# Side-chain changes in a minibinder designed against a SnoaL-like domain-containing protein

The target was a SnoaL-like domain-containing protein, modelled with this sequence: MTEVTRERVEAAYRALGSGDRARILEYYSEDLRWLVPGNHPLAGWYESLDAFLELMGQTHKLTGGTFRMELEAVLTGPDCSADVCRNTALRDGADPASGSPYERMDYPVFHFMKWRDGRIVEGRDGLFGDTASAFSQFWAPFAPDGTRRDR

The starting design was a 70-residue minibinder: SPKEVFDFSLLAADEFVEELEKDPEIKEFLKNSDVKEAEKFVEENRDYIEGEGYDPDTVLEALKKRYGEN

Here is the predicted structure of the unmutated complex.
């Protein structure tokens, strides 16, 4: 199926979560580009599937495996999709009760994706304005007390 | 209907396996391993895997998916 549908967006995220490269390639181009916005060490363009998968691995390490995406809404066009997920995470080693934006993520993240021949060729994260600073703080190399993290 | 939640731990474990396999001797060993040999490999390297921030059981699952028996 090459039509961009809610079901295909969901299947792409399931494939990504499976870790199976053959399944991932059914939904993601090897030459995809992905933009992470903000002012933090993970920000920028990731210029291939391999670079994007390495980013996903790094987000796992930085969050001690707590990163989760809850898909809330999907809109689709002929060659694009827009979705909003509730993203939750705790920085690795943080107090589970922390509410600091440097240690806890719990807010919507927008994903805009361009599709070609049933595969994602470009994606970008988006933040609603009231969470843009929090997103950069969460990935920043600083603890809430201002000390620099070693990772 | 219930909202679907996505967890990327298995993807991350697979990326870790990919990094290990940049050593061609490790890649050849893992490629030729059966389930018991993969289990032994993970158990022998448990402290290293955990020290790198990964769950050894998830790493074993990634190995089985990559090289699983059928």
């Amino acid at each position: 199926m090459t039509e961009v549908t809610r079901e295909r967006v969901e299947a792409a995220y399931r494939a990504l979560g499976s870790g199976d490269r053959a399944r991932i390639l059914e939904y993601y181009s090897e030459d995809l580009r992905w933009l992470v916005p903000g002012n933090h060490p993970l920000a920028g363009w990731y210029e291939s599937l391999d670079a994007f998968l390495e980013l996903m691995g790094q987000t796992h390490k930085l969050t001690g495996g707590t990163f989760r995406m809850e898909l809330e809404a999907v809109l689709t066009g002929p060659d694009c999709s827009a979705d909003v997920c509730r993203n939750t995470a705790l920085r690795d080693g943080a107090d589970p009760a922390s509410g600091s934006p440097y240690e806890r993520m719990d807010y919507p993240v927008f994903h805009f994706m361009k599709w070609r021949d049933g595969r994602i060729v470009e994606g970008r994260d988006g933040l609603f304005g009231d969470t843009a600073s929090a997103f950069s703080q969460f990935w920043a190399p600083f603890a809430p007390d201002g000390t620099r993290r070693d990772r | 209907s219930p909202k679907e939640v996505f967890d990327f731990s298995l993807l991350a474990a697979d990326e870790f396996v990919e990094e290990l396999e940049k050593d061609p001797e490790i890649k050849e060993f893992l490629k030729n391993s059966d389930v018991k040999e993969a289990e032994k490999f993970v158990e022998e390297n448990r402290d290293y895997i955990e020290g790198e921030g990964y769950d050894p059981d998830t790493v074993l699952e990634a190995l089985k998916k990559r090289y699983g028996e059928n």

The site comprised two helical stretches of the target, from Glu10 to Ile24 and from Leu53 to Lys61, together with neighbouring loops and a strand running from Arg68 to Glu72. The binder's N-terminal loop lay along this strand, while its first helix and a later loop faced the helical stretches. All structures and outcomes described here were computed rather than measured, and they may not reflect real binding. Each round applied a change to the running best, which was initially the starting design.

## Round 1: Y54D

Binder Tyr54, in the loop after helix 3, rested against target His60 and Lys61 and was changed to aspartate. Y54D appeared to hurt predicted binding severely, and it was set aside. The variant could not be placed on the target with confidence, so its contacts were unknown. A short carboxylate probably could not replace the broad packing surface of the ring, even with a lysine nearby.

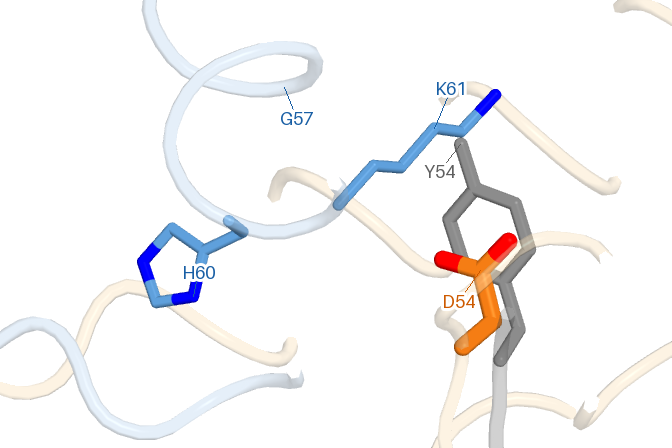
Y54D beside target Gly57, His60 and Lys61, with the old side chain in gray, the new one in orange and target residues in blue. The close-ups each come from a single predicted structure, whose polar contacts are dashed; the text goes by what most predictions agree on, which may be fewer bonds.

## Round 2: F8L

Leucine replaced binder Phe8, which reached from the N-terminal loop to target Leu16, Gly17, Met56, Phe67 and Met69. After F8L, the binder was predicted to show a large loss in affinity relative to the running best, and phenylalanine was retained. No reliable bound arrangement emerged. Leucine is hydrophobic but smaller and not flat, so it may have left this largely nonpolar pocket underfilled.

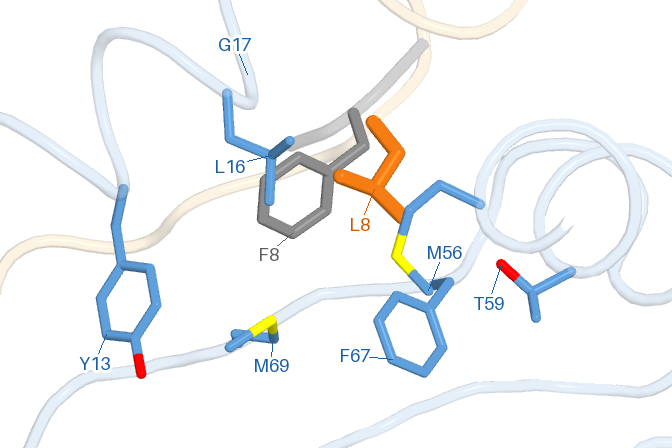
F8L among target Tyr13, Leu16, Gly17, Met56, Thr59, Phe67 and Met69.

## Round 3: D7W

In the same loop, binder Asp7 lay against target Arg68 and formed a salt bridge with it. The D7W variant was predicted to associate less readily than the running best and was dropped. Its position on the target was uncertain. Tryptophan can stack on arginine, but any such interaction apparently failed to make up for the lost charge pair.

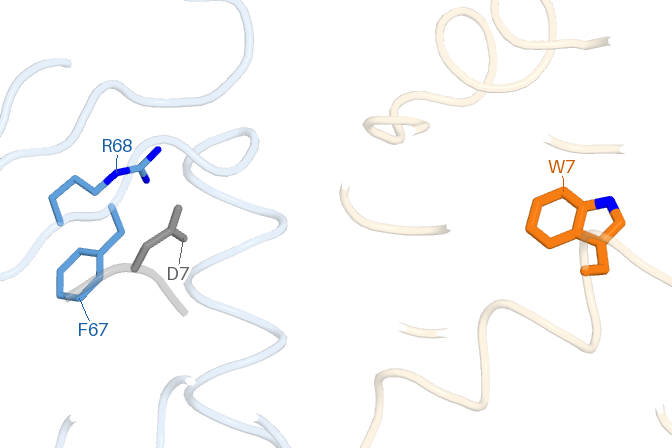
D7W superimposed on the earlier design's pose, with target Phe67 and Arg68.

## Round 4: E15F

Glu15, on binder helix 1, touched target Leu53 and was changed to phenylalanine. Swapped into the running best, E15F impaired modelled binding and was not kept. The ring contacted both Leu53 and Glu54 of the target, so the decline did not come with any loss of partners. A rigid aromatic group may simply have been a poor shape for this surface.

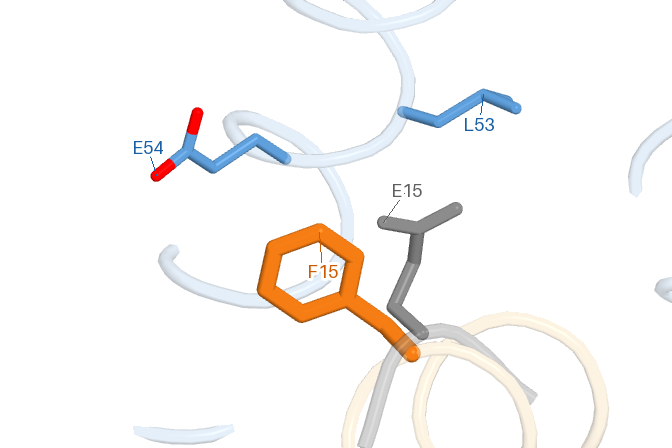
E15F with target Leu53 and Glu54.

## Round 5: D14A

The preceding residue of helix 1, binder Asp14, sat against Gly19 in a target loop. Once D14A was in the sequence, predicted affinity was higher, and this variant became the running best. Alanine kept the same contact. Glycine offers no side chain to pair with a charge, so a methyl group probably covered it without the cost of stripping water from a carboxylate. Alanine's preference for helices may also have contributed.

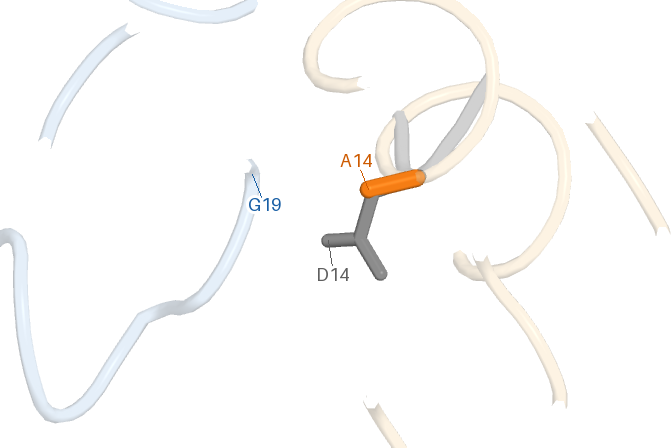
D14A next to target Gly19.

## Round 6: A12I

Binder Ala12, also on helix 1, contacted target His60 and was enlarged to isoleucine. Computed affinity for the target after A12I was reduced, so the D14A design stood. Isoleucine reached target Met56 and Gly57 as well as His60. However, binder Tyr54 lost target His60 and Lys61, and binder Glu15 lost target Leu53. The added bulk seemed to make its own contacts by displacing those of its neighbours.

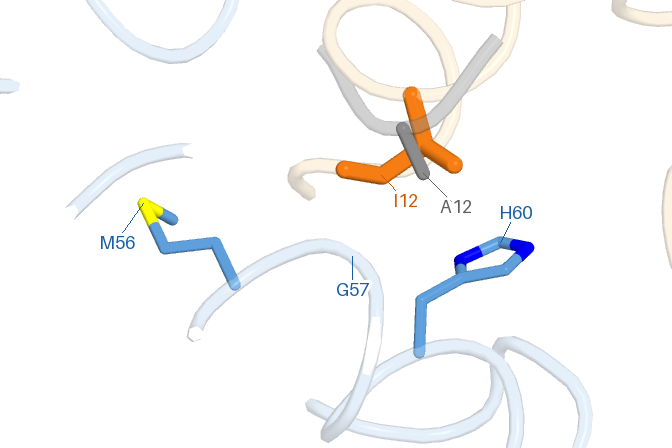
A12I with target Met56, Gly57 and His60.

## Round 7: A12L

Leucine, which branches farther from the backbone, was next placed where binder Ala12 met target His60. A12L appeared to hurt predicted binding greatly and was discarded. The new side chain lay against target Gly57, His60 and Lys61, and binder Tyr54 again parted from that histidine. Crowding was a likely cause, although the contacts did not explain why the penalty exceeded that of isoleucine.

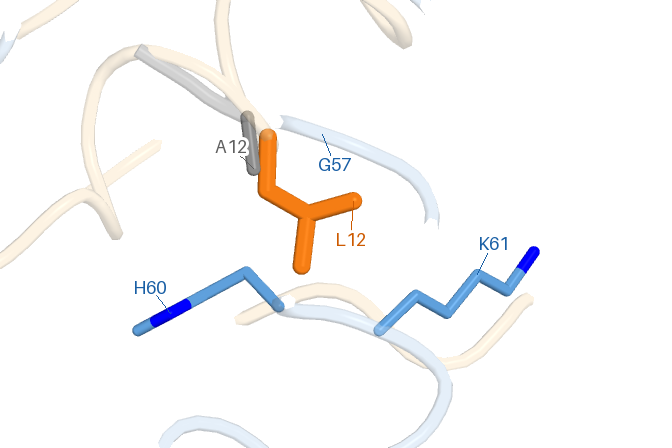
A12L with target Gly57, His60 and Lys61.

## Round 8: E15D

This change shortened binder Glu15, the neighbour of target Leu53, while preserving its charge. After E15D, the binder was expected to show roughly the same affinity as the running best, which stayed in place. Aspartate had no consistent partner on the target, while the backbone of binder Gly53 recovered a hydrogen bond to target His60 seen in the starting design. The glutamate's contact had probably contributed little, or its loss was offset by this bond.

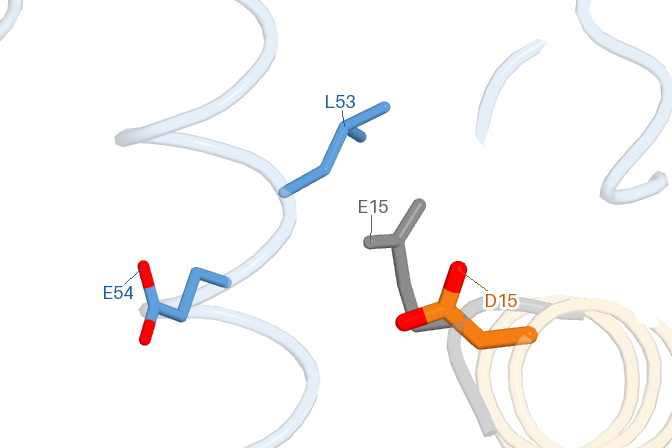
E15D near target Leu53 and Glu54.

## Round 9: A12F

An aromatic ring was introduced at binder Ala12, whose methyl group touched target His60. The A12F variant was predicted to associate less readily than the running best, and alanine remained. Phenylalanine met target Gly57, His60 and Lys61, but binder Tyr54 lost the latter two, and binder Glu15 separated from target Leu53. All three larger residues had thus disrupted the tyrosine's contact with the histidine, suggesting that there was little spare room at binder position 12.

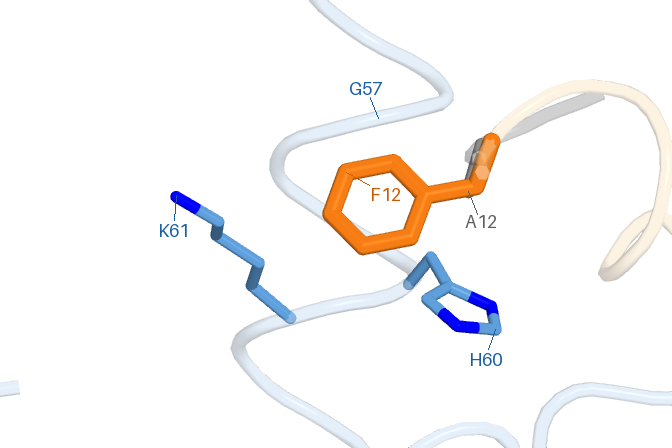
A12F with target Gly57, His60 and Lys61.

## Round 10: E18Y

Binder Glu18, farther along helix 1, had no persistent contact with the target and was replaced by tyrosine. Introduced into the running best, E18Y did not appreciably alter modelled binding and was not carried forward. The ring only grazed target Arg21, which now formed a salt bridge with binder Glu15. These adjustments at the edge of the interface appeared to have little net value.

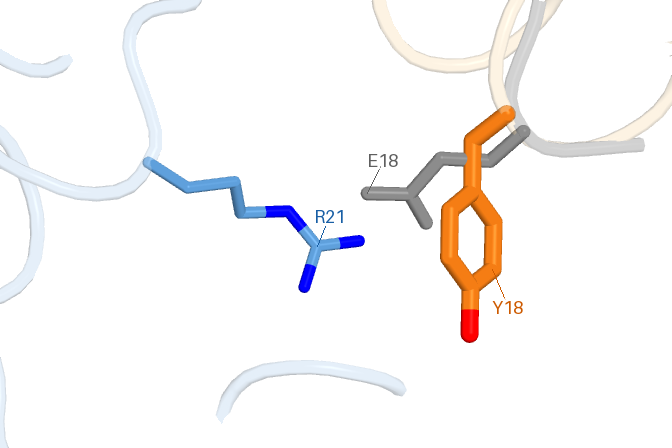
E18Y beside target Arg21.

## Round 11: L10Y

Binder Leu10, near the start of helix 1, leaned on target Ser18. Once L10Y was in the sequence, predicted affinity was lower, and the change was rejected. Tyrosine still touched the serine, and binder Glu52 regained a salt bridge with target Lys61, but binder Ala14 lost target Gly19 and binder Tyr54 lost the lysine. Such scattered effects suggested that the larger ring had shifted how the binder was seated.

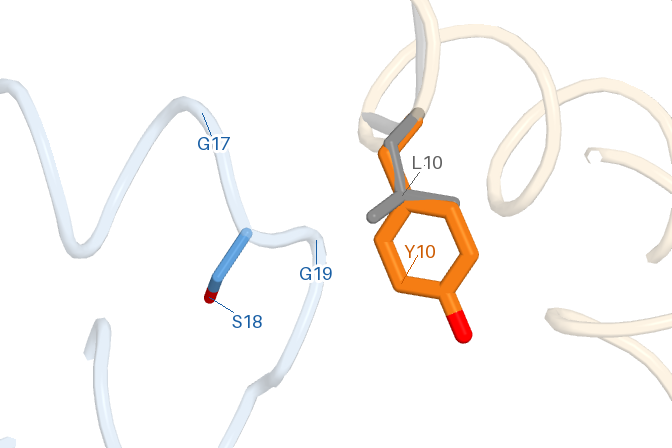
L10Y with target Gly17, Ser18 and Gly19.

## Round 12: F6I

Binder Phe6, in the N-terminal loop, lay among target Tyr13, Arg14, Met69 and Leu71 and shared a backbone hydrogen bond with the methionine. Computed affinity after F6I was reduced, and phenylalanine stayed. Isoleucine preserved the hydrogen bond but packed only against target Tyr13. Binder Glu4 was no longer close to the like charge of target Glu10, yet any relief was apparently outweighed by the loss of the ring's reach across helix and strand.

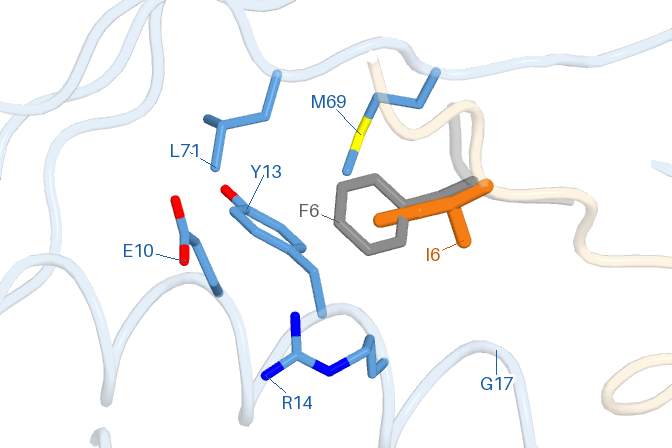
F6I among target Glu10, Tyr13, Arg14, Gly17, Met69 and Leu71.

## Round 13: K65I

Lys65, on binder helix 4, made only glancing contact with target Ser18 and was changed to isoleucine. K65I appeared to help predicted binding, making D14A/K65I the running best. Isoleucine settled against Asp20 in the target loop. Although a lysine might seem the natural partner for an aspartate, it had formed no salt bridge there, and a compact, less flexible side chain probably offered steadier packing.

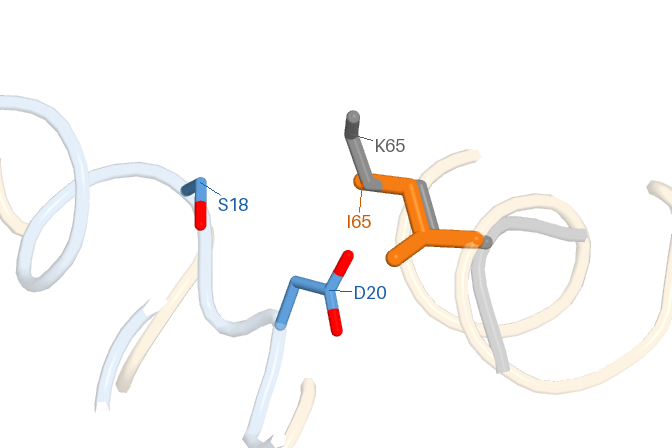
K65I with target Ser18 and Asp20.

## Round 14: L63I

Binder Leu63, also on helix 4, had no stable contact with the target and was exchanged for its isomer. After L63I, predicted affinity was about level with that of the running best, and leucine was kept. Isoleucine likewise found no partner, as might be expected of a conservative change away from the interface.

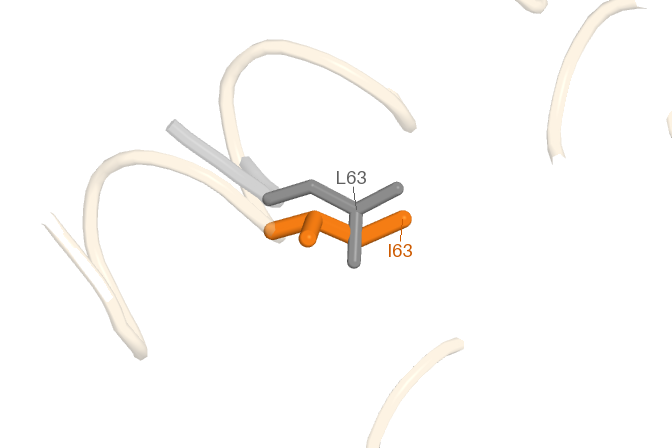
L63I, with no target residue close enough to be drawn.

## Round 15: L11F

Binder Leu11 projected from helix 1 into a patch formed by target Leu16, Gly19, Leu53 and Met56. The L11F variant was predicted to associate far less readily than the running best and was abandoned. Phenylalanine exchanged target Leu16 for Gly17, with which it also made a backbone hydrogen bond. Meanwhile, binder Glu15 lost target Leu53 and binder Ile65 lost target Asp20. The ring was probably too large to sit as leucine had, and so disturbed the surrounding fit.

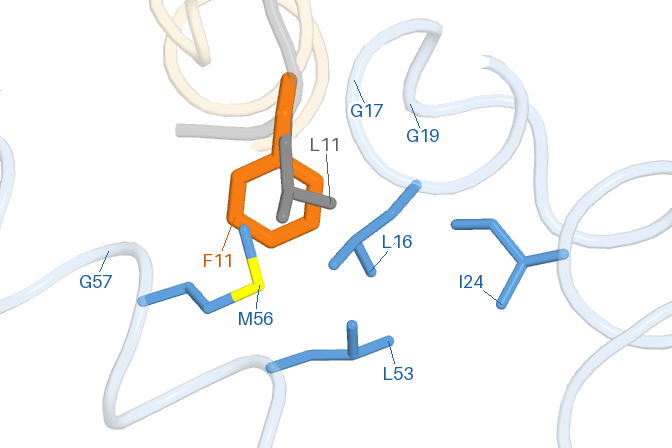
L11F among target Leu16, Gly17, Gly19, Ile24, Leu53, Met56 and Gly57.

## Round 16: E4F

Phenylalanine replaced binder Glu4, a loop residue that lay against target Arg14 in a salt bridge, close to the like charge of target Glu10. Its backbone was hydrogen-bonded to that of target Leu71. Placed in the running best, E4F impaired modelled binding and was not adopted. The new residue kept the backbone bond and touched target Glu10, but the arginine contact disappeared, and binder Phe6 lost target Leu71. The salt bridge seemed to be worth more than the nearby repulsion cost.

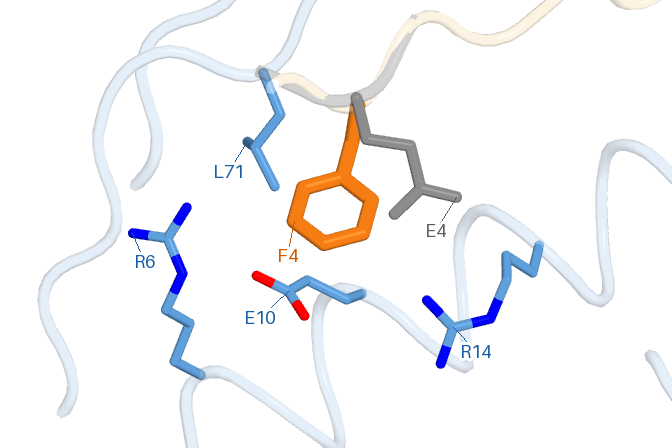
E4F with target Arg6, Glu10, Arg14 and Leu71.

## Round 17: E15L

Binder Glu15, still in contact with target Leu53, was changed to leucine. Once E15L was in the sequence, predicted affinity was higher, and the change joined D14A/K65I in the running best. Leucine maintained the contact, and binder Glu18 gained a salt bridge with target Arg21. Given that aspartate had been neutral and phenylalanine unfavourable, a medium-sized aliphatic group probably matched the target leucine best, though the new charge pair may have supplied part of the gain.

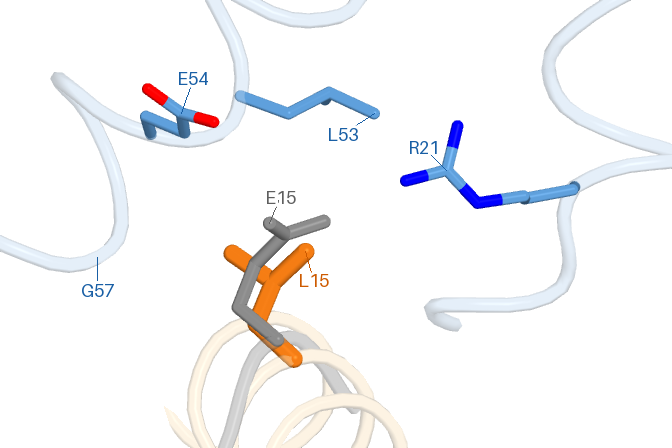
E15L with target Arg21, Leu53, Glu54 and Gly57.

## Round 18: L63I

Binder Leu63 on helix 4, which still lacked a steady partner on the target, was again changed to isoleucine, now alongside Leu15. Computed affinity after L63I was essentially unchanged, and the running best was retained. As before, isoleucine made no lasting contact, which suggested that the interface was indifferent to the choice of isomer here.

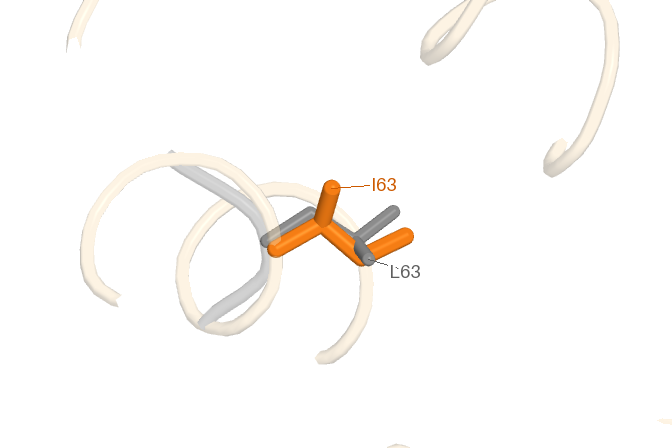
L63I, with no target residue near enough to appear.

## The D14A/E15L/K65I design

The best design overall carried D14A/E15L/K65I and had this sequence: SPKEVFDFSLLAAALFVEELEKDPEIKEFLKNSDVKEAEKFVEENRDYIEGEGYDPDTVLEALKIRYGEN

It was predicted to bind far better than the starting design, and its interface was modelled with confidence. Each retained change replaced a charged side chain with an aliphatic one around an otherwise preserved core.

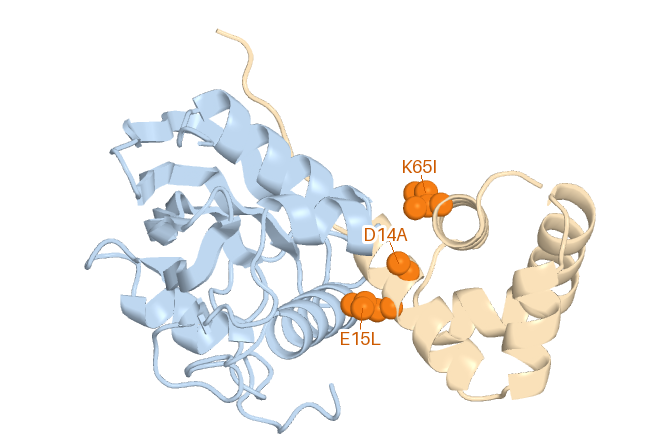
The whole final complex, with the target in pale blue, the binder in pale orange and the D14A/E15L/K65I side chains as orange spheres.

## What the target wanted from a binder

The predictions favoured a closely fitted hydrophobic core. Binder Phe8 occupied the pocket around target Leu16, Met56 and Phe67, binder Leu11 covered the adjoining patch, and binder Tyr54 lay against target His60 and Lys61. The one replacement tried at each was very costly. An aromatic ring was also preferred at binder position 6, on a loop whose backbone bonded to target Met69 and Leu71.

Charge was favoured where it had a partner, as with binder Glu4 and Asp7 opposite target Arg14 and Arg68. At three positions without such a pairing, modest nonpolar residues did better: binder Ala14 against target Gly19, Leu15 against target Leu53, and Ile65 against target Asp20. The changes tried at binder positions 18 and 63 mattered little.

The predictions disfavoured enlarging binder Ala12, trading the loop's acidic residues for aromatic ones, and placing rings at binder positions 10, 11 or 15. Larger side chains often reached new target residues while established contacts were lost, so expected affinity was best served by residues that fitted the available space and left their neighbours in place.